The binder covered a largely helical surface of a bacterial acyl carrier protein, where exposed hydrophobic side chains lie beside a serine and among several acidic residues. Such a surface offers both nonpolar area to bury and negative charge to pair with.

Target sequence: MTNEEIIEKIRTTLAEEFEVDVETIQPDAPLIETLEMDSLDFVDMVVLIEQNFGFTVNGNDFVNIKTFQDFYDFIIEHLDKPNDGMEG

Starting design, an 83-residue minibinder: SPKTPEELEAAKENRAKRVIAIFNKQAKKAGGLSLKGSIAMANRIFDFFYFFFDMVYGEKEAKIQTAIADYAREKLFEPIYAQ

Computed backbone of the complex, before any changes:
């Protein structure tokens, strides 16, 4: 998938899951505030992402995620890297 | 954040209801869960809650949210251990 295809998949998935107009999901918009997420919604989103993209999310990954563009960059970076490098 | 005892109790009940809904949704996507699988899924859900509280809230608010989550955790685990 191209980066544009990945971003559009994320946008449509979030719009459907959180029942928001996809037009509100803009690159510079704040993730938590735009989706009106509480902690329950955050859990839903994390589980949804792990299931759709097949990689494990941890807490430190979200320290630097403020906007949707930050979120896309995080997803794309993990999809570009082999997942087998993180076993201890 | 709840400001009265009534709001706190409502927050606890709402959290329990919503967590059970999340758990059931995830269990259905997994095709059903064993006892061990149910415990693991429930524990992972609450690990993400506690992570969110630590990421998003200051210490005082995180304690309030933890108390609400602990109530919901009890309500989720009761039926799991009853099966």
């Amino acid at each position: 998938m191209t980066n544009e295809e990945i971003i559009e998949k994320i946008r449509t998935t979030l719009a459907e899951e959180f029942e928001v107009d996809v037009e509100t999901i803009q690159p510079d918009a704040p993730l938590i505030e735009t989706l009106e997420m509480d902690s329950l919604d955050f859990v839903d989103m994390v589980v949804l992402i792990e299931q759709n993209f097949g990689f494990t999310v941890n807490g430190n990954d979200f320290v630097n995620i403020k906007t949707f563009q930050d979120f896309y960059d995080f997803i794309i970076e993990h999809l570009d890297k082999p997942n087998d490098g993180m076993e201890g | 954040s709840p400001k009265t005892p009534e709001e706190l109790e409502a927050a606890k009940e709402n959290r329990a209801k919503r967590v059970i809904a999340i758990f059931n949704k995830q269990a259905k996507k997994a095709g059903g869960l064993s006892l061990k699988g149910s415990i693991a899924m429930a524990n992972r859900i609450f690990d993400f809650f506690y992570f969110f509280f630590d990421m998003v809230y200051g210490e005082k608010e995180a304690k309030i949210q933890t108390a609400i989550a602990d109530y919901a955790r009890e309500k989720l685990f009761e039926p799991i251990y009853a099966q």

All structures and binding effects described here were predicted by computation, not measured. Each trial made one or more replacements in the incumbent, the best design so far, and these were carried forward only if the variant took its place.

At the start, the binder's first helix laid Arg15, Arg18 and Ile22 around target Leu40. Its second helix presented Arg44 to target Glu50, followed by a hydrophobic stretch rich in phenylalanine.

As a result of Phe52Asn, the first trial, much predicted affinity was lost. Phe52, on the binder's second helix, had rested against target Ile32, Asp38, Ser39 and Phe42. The variant could not be placed reliably on the target, suggesting that a small polar amide was a poor substitute for the broad ring.

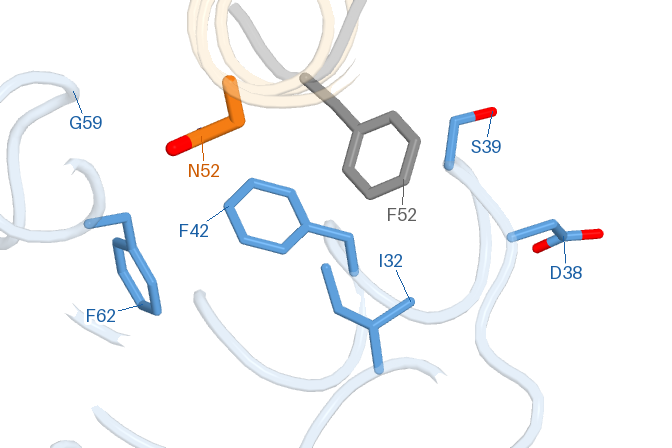
Phe52Asn laid onto the incumbent's pose, with the old side chain gray, the new one orange, and target residues including Ile32, Ser39 and Phe42 blue. Only one of the repeated predictions is pictured each time, with dashes for its possible hydrogen bonds; a bond that most other predictions lack is treated as absent in the text.

With Lys29Ala + Phe52Asp, predicted binding fell back from the incumbent's. Lys29, on the binder's first helix, had only grazed target Gln51, and the variant had no dependable pose. Putting a carboxylate near target Asp38 may have been unfavorable, although the trial did not separate the two replacements.

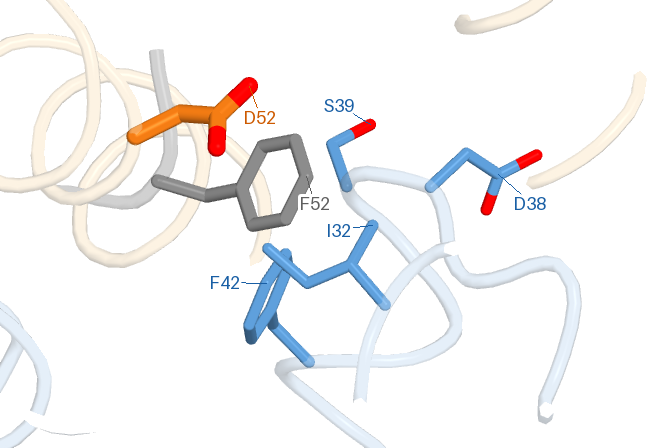
Phe52Asp beside target Ile32, Asp38, Ser39 and Phe42.

The modelled effect of Phe52Tyr + Met55Glu was reduced target engagement. Both original side chains had lain against target Phe42, and the variant's placement was uncertain. Tyrosine kept the ring but added a hydroxyl, while glutamate brought negative charge toward an acidic protein; either could have been responsible.

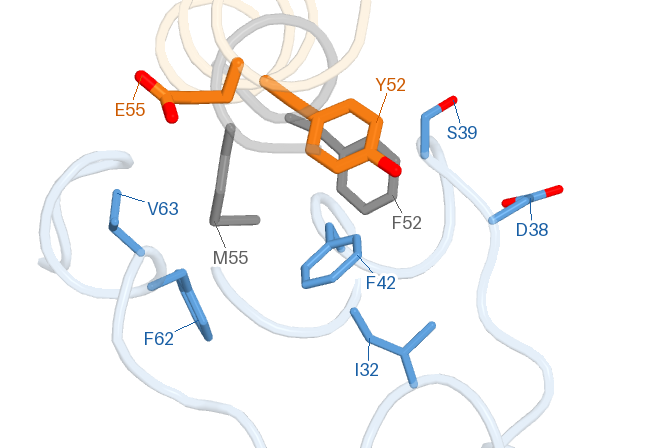
Phe52Tyr + Met55Glu with target residues including Ile32, Phe42 and Phe62.

For Phe49Met, predicted affinity was improved, and the variant became the incumbent. On the second helix, phenylalanine had touched target Ser39, Leu40 and Val43, whereas methionine settled on Leu40 alone. A flexible chain may have fitted more easily, but the contacts themselves did not explain the gain.

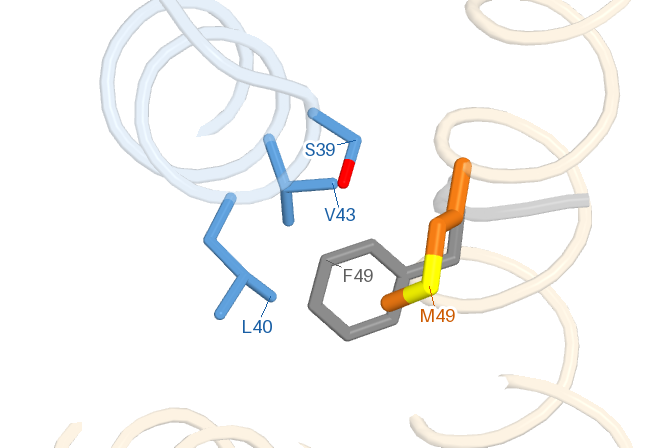
Phe49Met beside target Ser39, Leu40 and Val43.

Arg18Tyr resulted in a large loss of predicted affinity. Arginine had both leaned on target Leu40 and formed a salt bridge with target Asp38. Tyrosine preserved only the packing, which pointed to the charge pair as the valuable part.

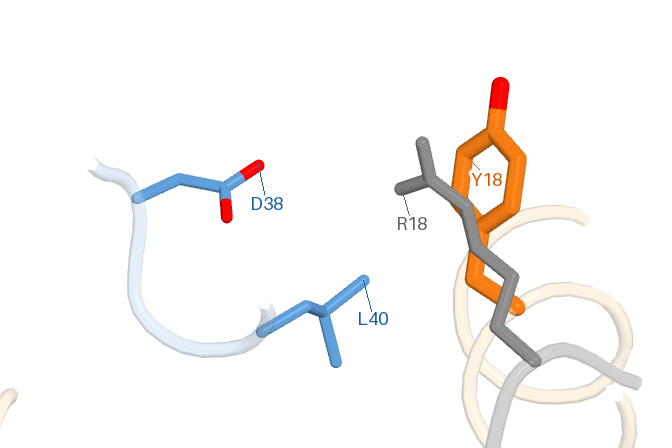
Arg18Tyr beside target Asp38 and Leu40.

With Phe52Leu, computed binding dropped far below the incumbent's. No trustworthy pose emerged once the ring over target Ile32 and Phe42 was gone. Since leucine is also nonpolar, the position seemed to need phenylalanine's size or flat shape as well as its hydrophobicity.

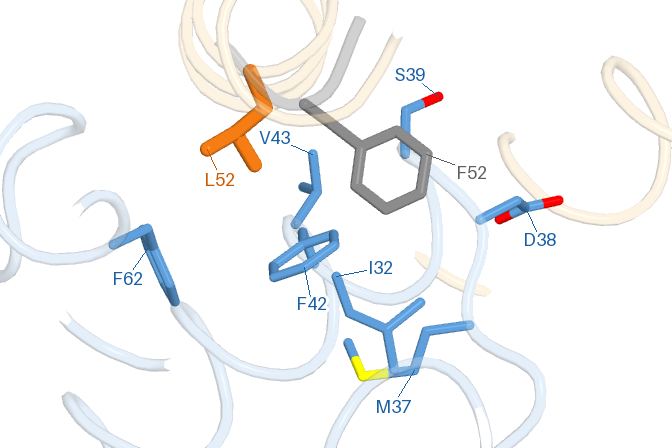
Phe52Leu among target residues including Ile32, Met37, Ser39 and Phe42.

The effect of Arg18His was to reduce predicted engagement. Like tyrosine, histidine stayed against target Leu40 but gave up the salt bridge to Asp38. Shorter than arginine and mostly neutral, it probably supplied neither the reach nor the charge.

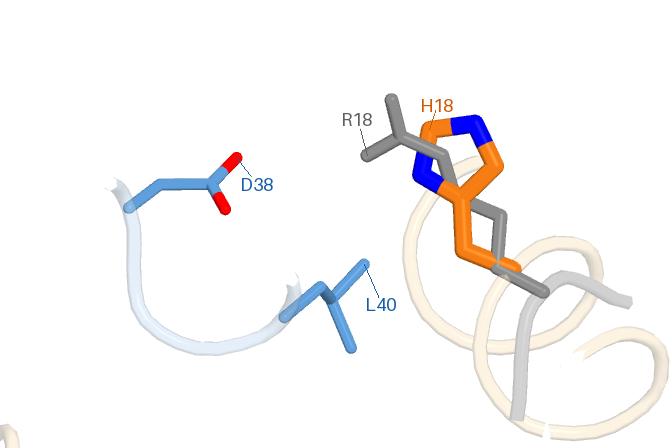
Arg18His beside target Asp38 and Leu40.

For Lys29Tyr + Val56Phe, expected affinity was compromised. Both positions had been marginal, but tyrosine now met target Gln51, and phenylalanine spread over target Ile32, Asp38, Ser39 and Phe42. Although binder Arg18 gained a salt bridge to target Asp41, binder Phe48 and Phe51 came off target Phe42, and Phe51 also left target Phe62. The added bulk may have displaced better packing.

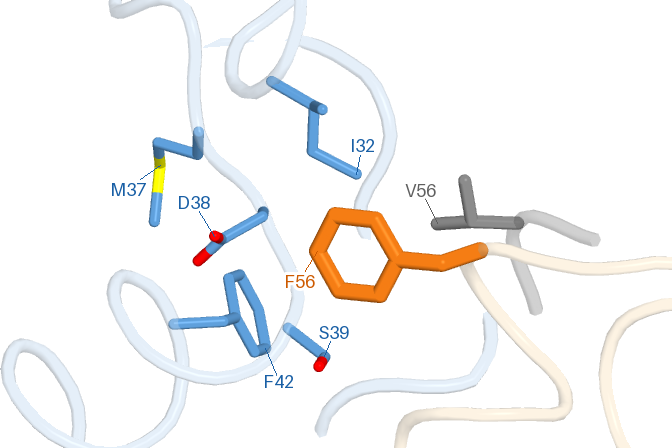
Val56Phe with target Ile32, Met37, Asp38, Ser39 and Phe42.

As a result of Phe48Leu, predicted affinity was gained, and the replacement joined Met49 in the incumbent. The ring had stretched from the second helix across target Phe42, Val46, Val57, Asn58 and Gly59. Leucine sat more compactly on target Phe42, Val43 and Val46, apparently a better match for that hydrophobic patch.

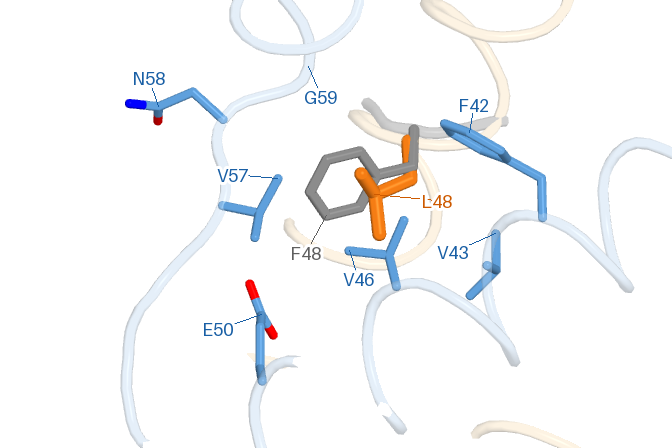
Phe48Leu with target residues including Phe42, Val43, Val46 and Val57.

With Arg44Phe + Val56Leu, modelled binding regressed. Arginine's salt bridge to target Glu50 and hydrogen bond to the target Val57 backbone gave way to a faint touch on Val46. Leucine reached the patch around target Ile32, and binder Arg15 and Arg18 gained salt bridges, but binder Lys25 lost its own, and binder Leu48 and Phe51 left target Phe42. Lost polar bonds, crowding or both could have been the cause.

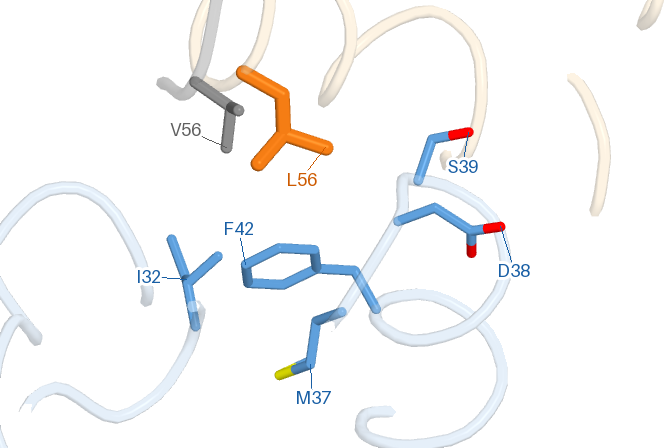
Val56Leu with target Ile32, Met37, Asp38, Ser39 and Phe42.

Arg15Met left predicted engagement comparable to the incumbent's and was not kept. Methionine lay on target Leu40 as arginine had, and binder Met49 picked up target Ser39. In this design, a long nonpolar chain seemed able to do the arginine's job.

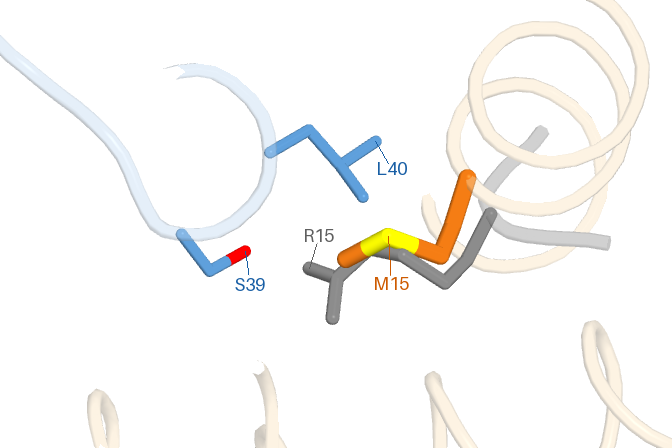
Arg15Met beside target Ser39 and Leu40.

For Leu48Gly, predicted affinity was severely compromised. Leucine's packing on target Phe42, Val43 and Val46 all but vanished, and binder Arg44 lost its hydrogen bond to target Val57. Glycine, having no side chain, probably left a cavity and may also have loosened the helix.

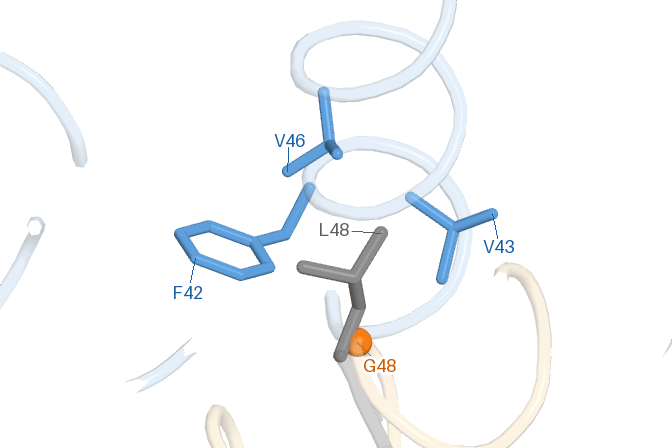
Leu48Gly beside target Phe42, Val43 and Val46.

Ile22Phe resulted in a gain of predicted affinity and was carried forward. Isoleucine had reached only target Leu40, while the ring extended to Val43 and Asp44 as well. Binder Met49 shifted from target Leu40 to Ser39, and binder Lys25 and Gln26 let go of target Asp44 and Val47, respectively. The ring's wider coverage apparently outweighed those losses.

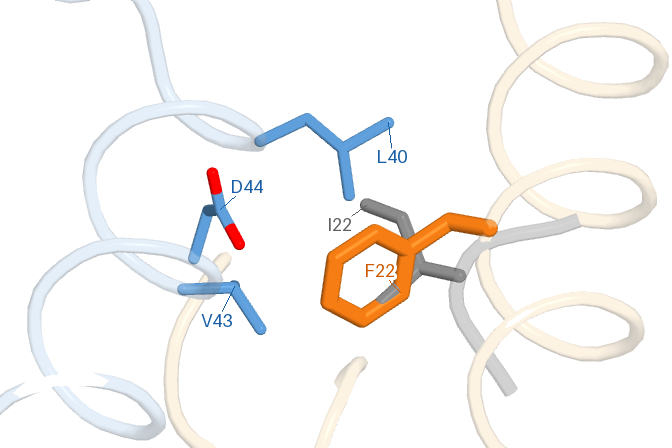
Ile22Phe beside target Leu40, Val43 and Asp44.

Tried again with Phe22 in place, Leu48Gly was a predicted step down from the incumbent. Glycine once more only brushed target Phe42 and Val43, and the bond from binder Arg44 to the target backbone disappeared. The penalty was smaller this time, for reasons the contacts did not reveal.

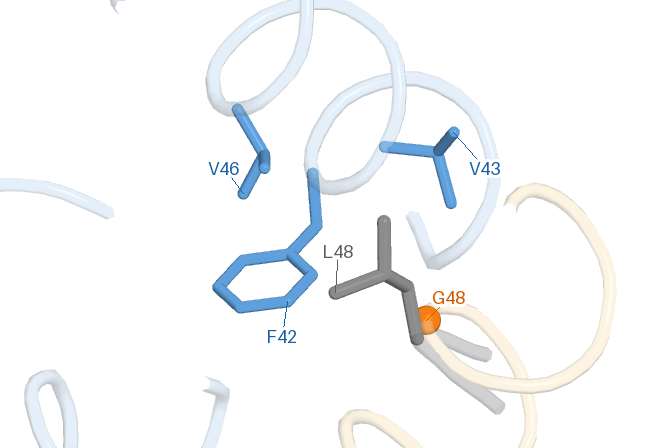
Leu48Gly with target Phe42, Val43 and Val46.

Ile45Met had little effect on modelled engagement, so the incumbent stood. This second-helix isoleucine had lightly touched target Leu40 and Val43; methionine skimmed only Val43, while binder Met49 regained target Leu40. A loosely packed position seemed to accept either hydrophobic chain.

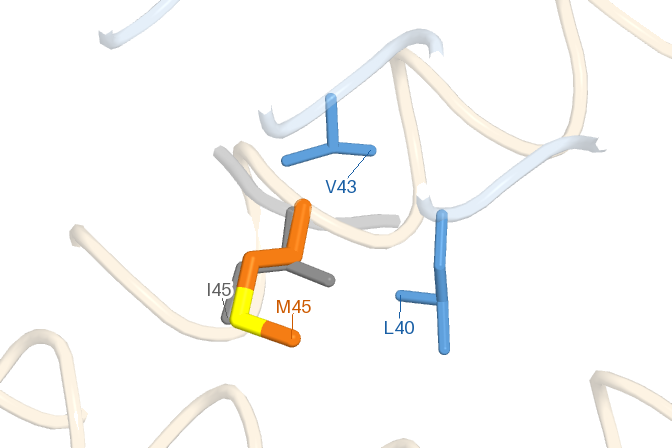
Ile45Met beside target Leu40 and Val43.

For Arg44Leu, computed affinity was compromised. Leucine remained near target Val47, Glu50 and Val57 but could form neither the salt bridge nor the backbone hydrogen bond, and packing shifted farther along the binder helix. Made alone, this replacement gave clearer evidence that arginine's polar bonds mattered here.

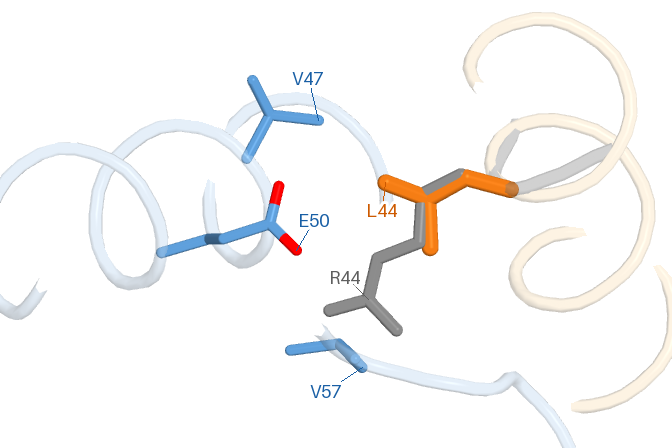
Arg44Leu with target Val47, Glu50 and Val57, the incumbent laid onto the variant's pose.

As a result of Val19Ile + Phe52His, predicted affinity was lost. On the first helix, isoleucine sat more firmly on target Leu40 than valine had, and binder Lys29 and Met49 gained contacts with target Gln51 and Val43, respectively. Histidine kept target Ser39 and Phe42 but lost Asp38. Earlier trials made this smaller, more polar ring the likelier cause, though it was not tested alone.

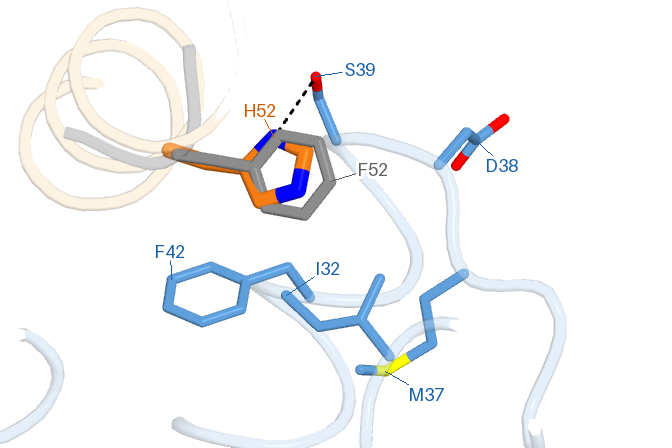
Phe52His with target Ile32, Met37, Asp38, Ser39 and Phe42.

With Phe51Ile, predicted binding was about level with the incumbent's, and phenylalanine stayed. From the second helix, isoleucine still met target Phe42 and Gly59, giving up only Asn60. An aromatic ring therefore appeared dispensable at this position.

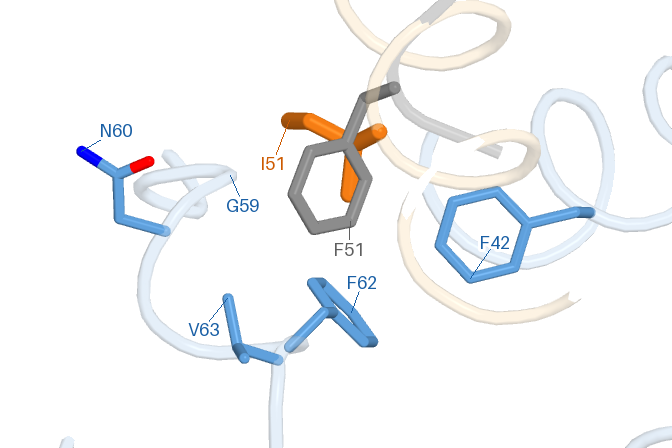
Phe51Ile with target Phe42, Gly59, Asn60, Phe62 and Val63.

The predicted effect of Lys29Ala + Phe53Ile was greatly improved engagement, and both entered the incumbent. Alanine dropped lysine's glancing contact with target Gln51, while isoleucine, on the second helix, rested on target Ser39 as phenylalanine had. Elsewhere, binder Arg15 gained a salt bridge to target Asp38, Phe22 reached target Val47 and Met49 recovered target Leu40, though binder Phe51 and Met55 left target Phe42. Smaller side chains may have let the helices settle differently, but neither replacement could be credited alone.

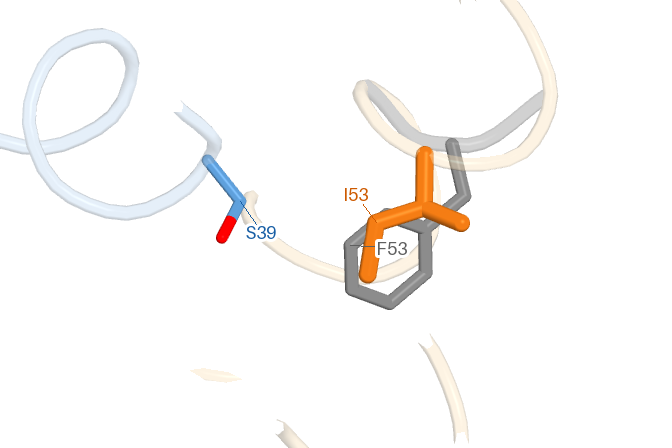
Phe53Ile beside target Ser39.

That variant was the best overall and was predicted to bind far better than the start. It carried Ile22Phe + Lys29Ala + Phe48Leu + Phe49Met + Phe53Ile.

Final sequence: SPKTPEELEAAKENRAKRVIAFFNKQAKAAGGLSLKGSIAMANRIFDLMYFFIDMVYGEKEAKIQTAIADYAREKLFEPIYAQ

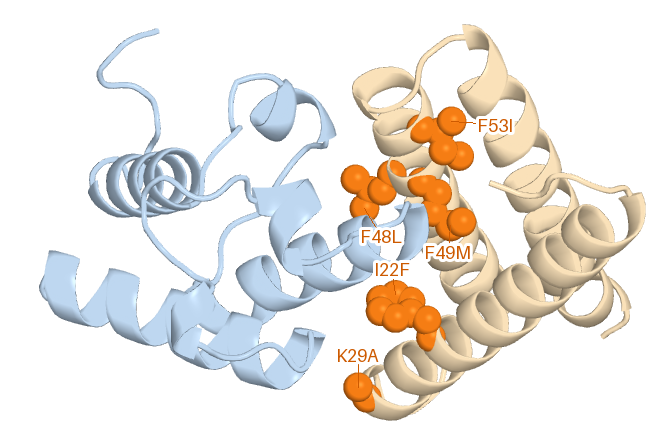
The final complex, with the target pale blue, the binder pale orange, and side chains that differ from the start as orange spheres.

Against this target, the predictions favored a closely fitted hydrophobic center bordered by positive charge. In the center, binder Phe52 covered target Ile32, Ser39 and Phe42, binder Leu48 filled the patch at target Phe42, Val43 and Val46, and binder Phe22 and the flexible Met49 shared target Leu40. At the borders, binder Arg18 paired with target Asp38 and Asp41, and binder Arg44 held target Glu50 and the Val57 backbone. The smaller binder residues Ala29 and Ile53 were favored as a pair, while positions 15, 45 and 51 each tolerated the nonpolar alternative tried.

The predictions argued against replacing binder Phe52, removing the charge at 18 or 44, or stripping the side chain from 48. Extra bulk at 56 also looked unfavorable, though it was tried only alongside other replacements. Size was best judged site by site: a ring was preferred at 22 and 52, and a nonaromatic hydrophobic chain at 48 and 49.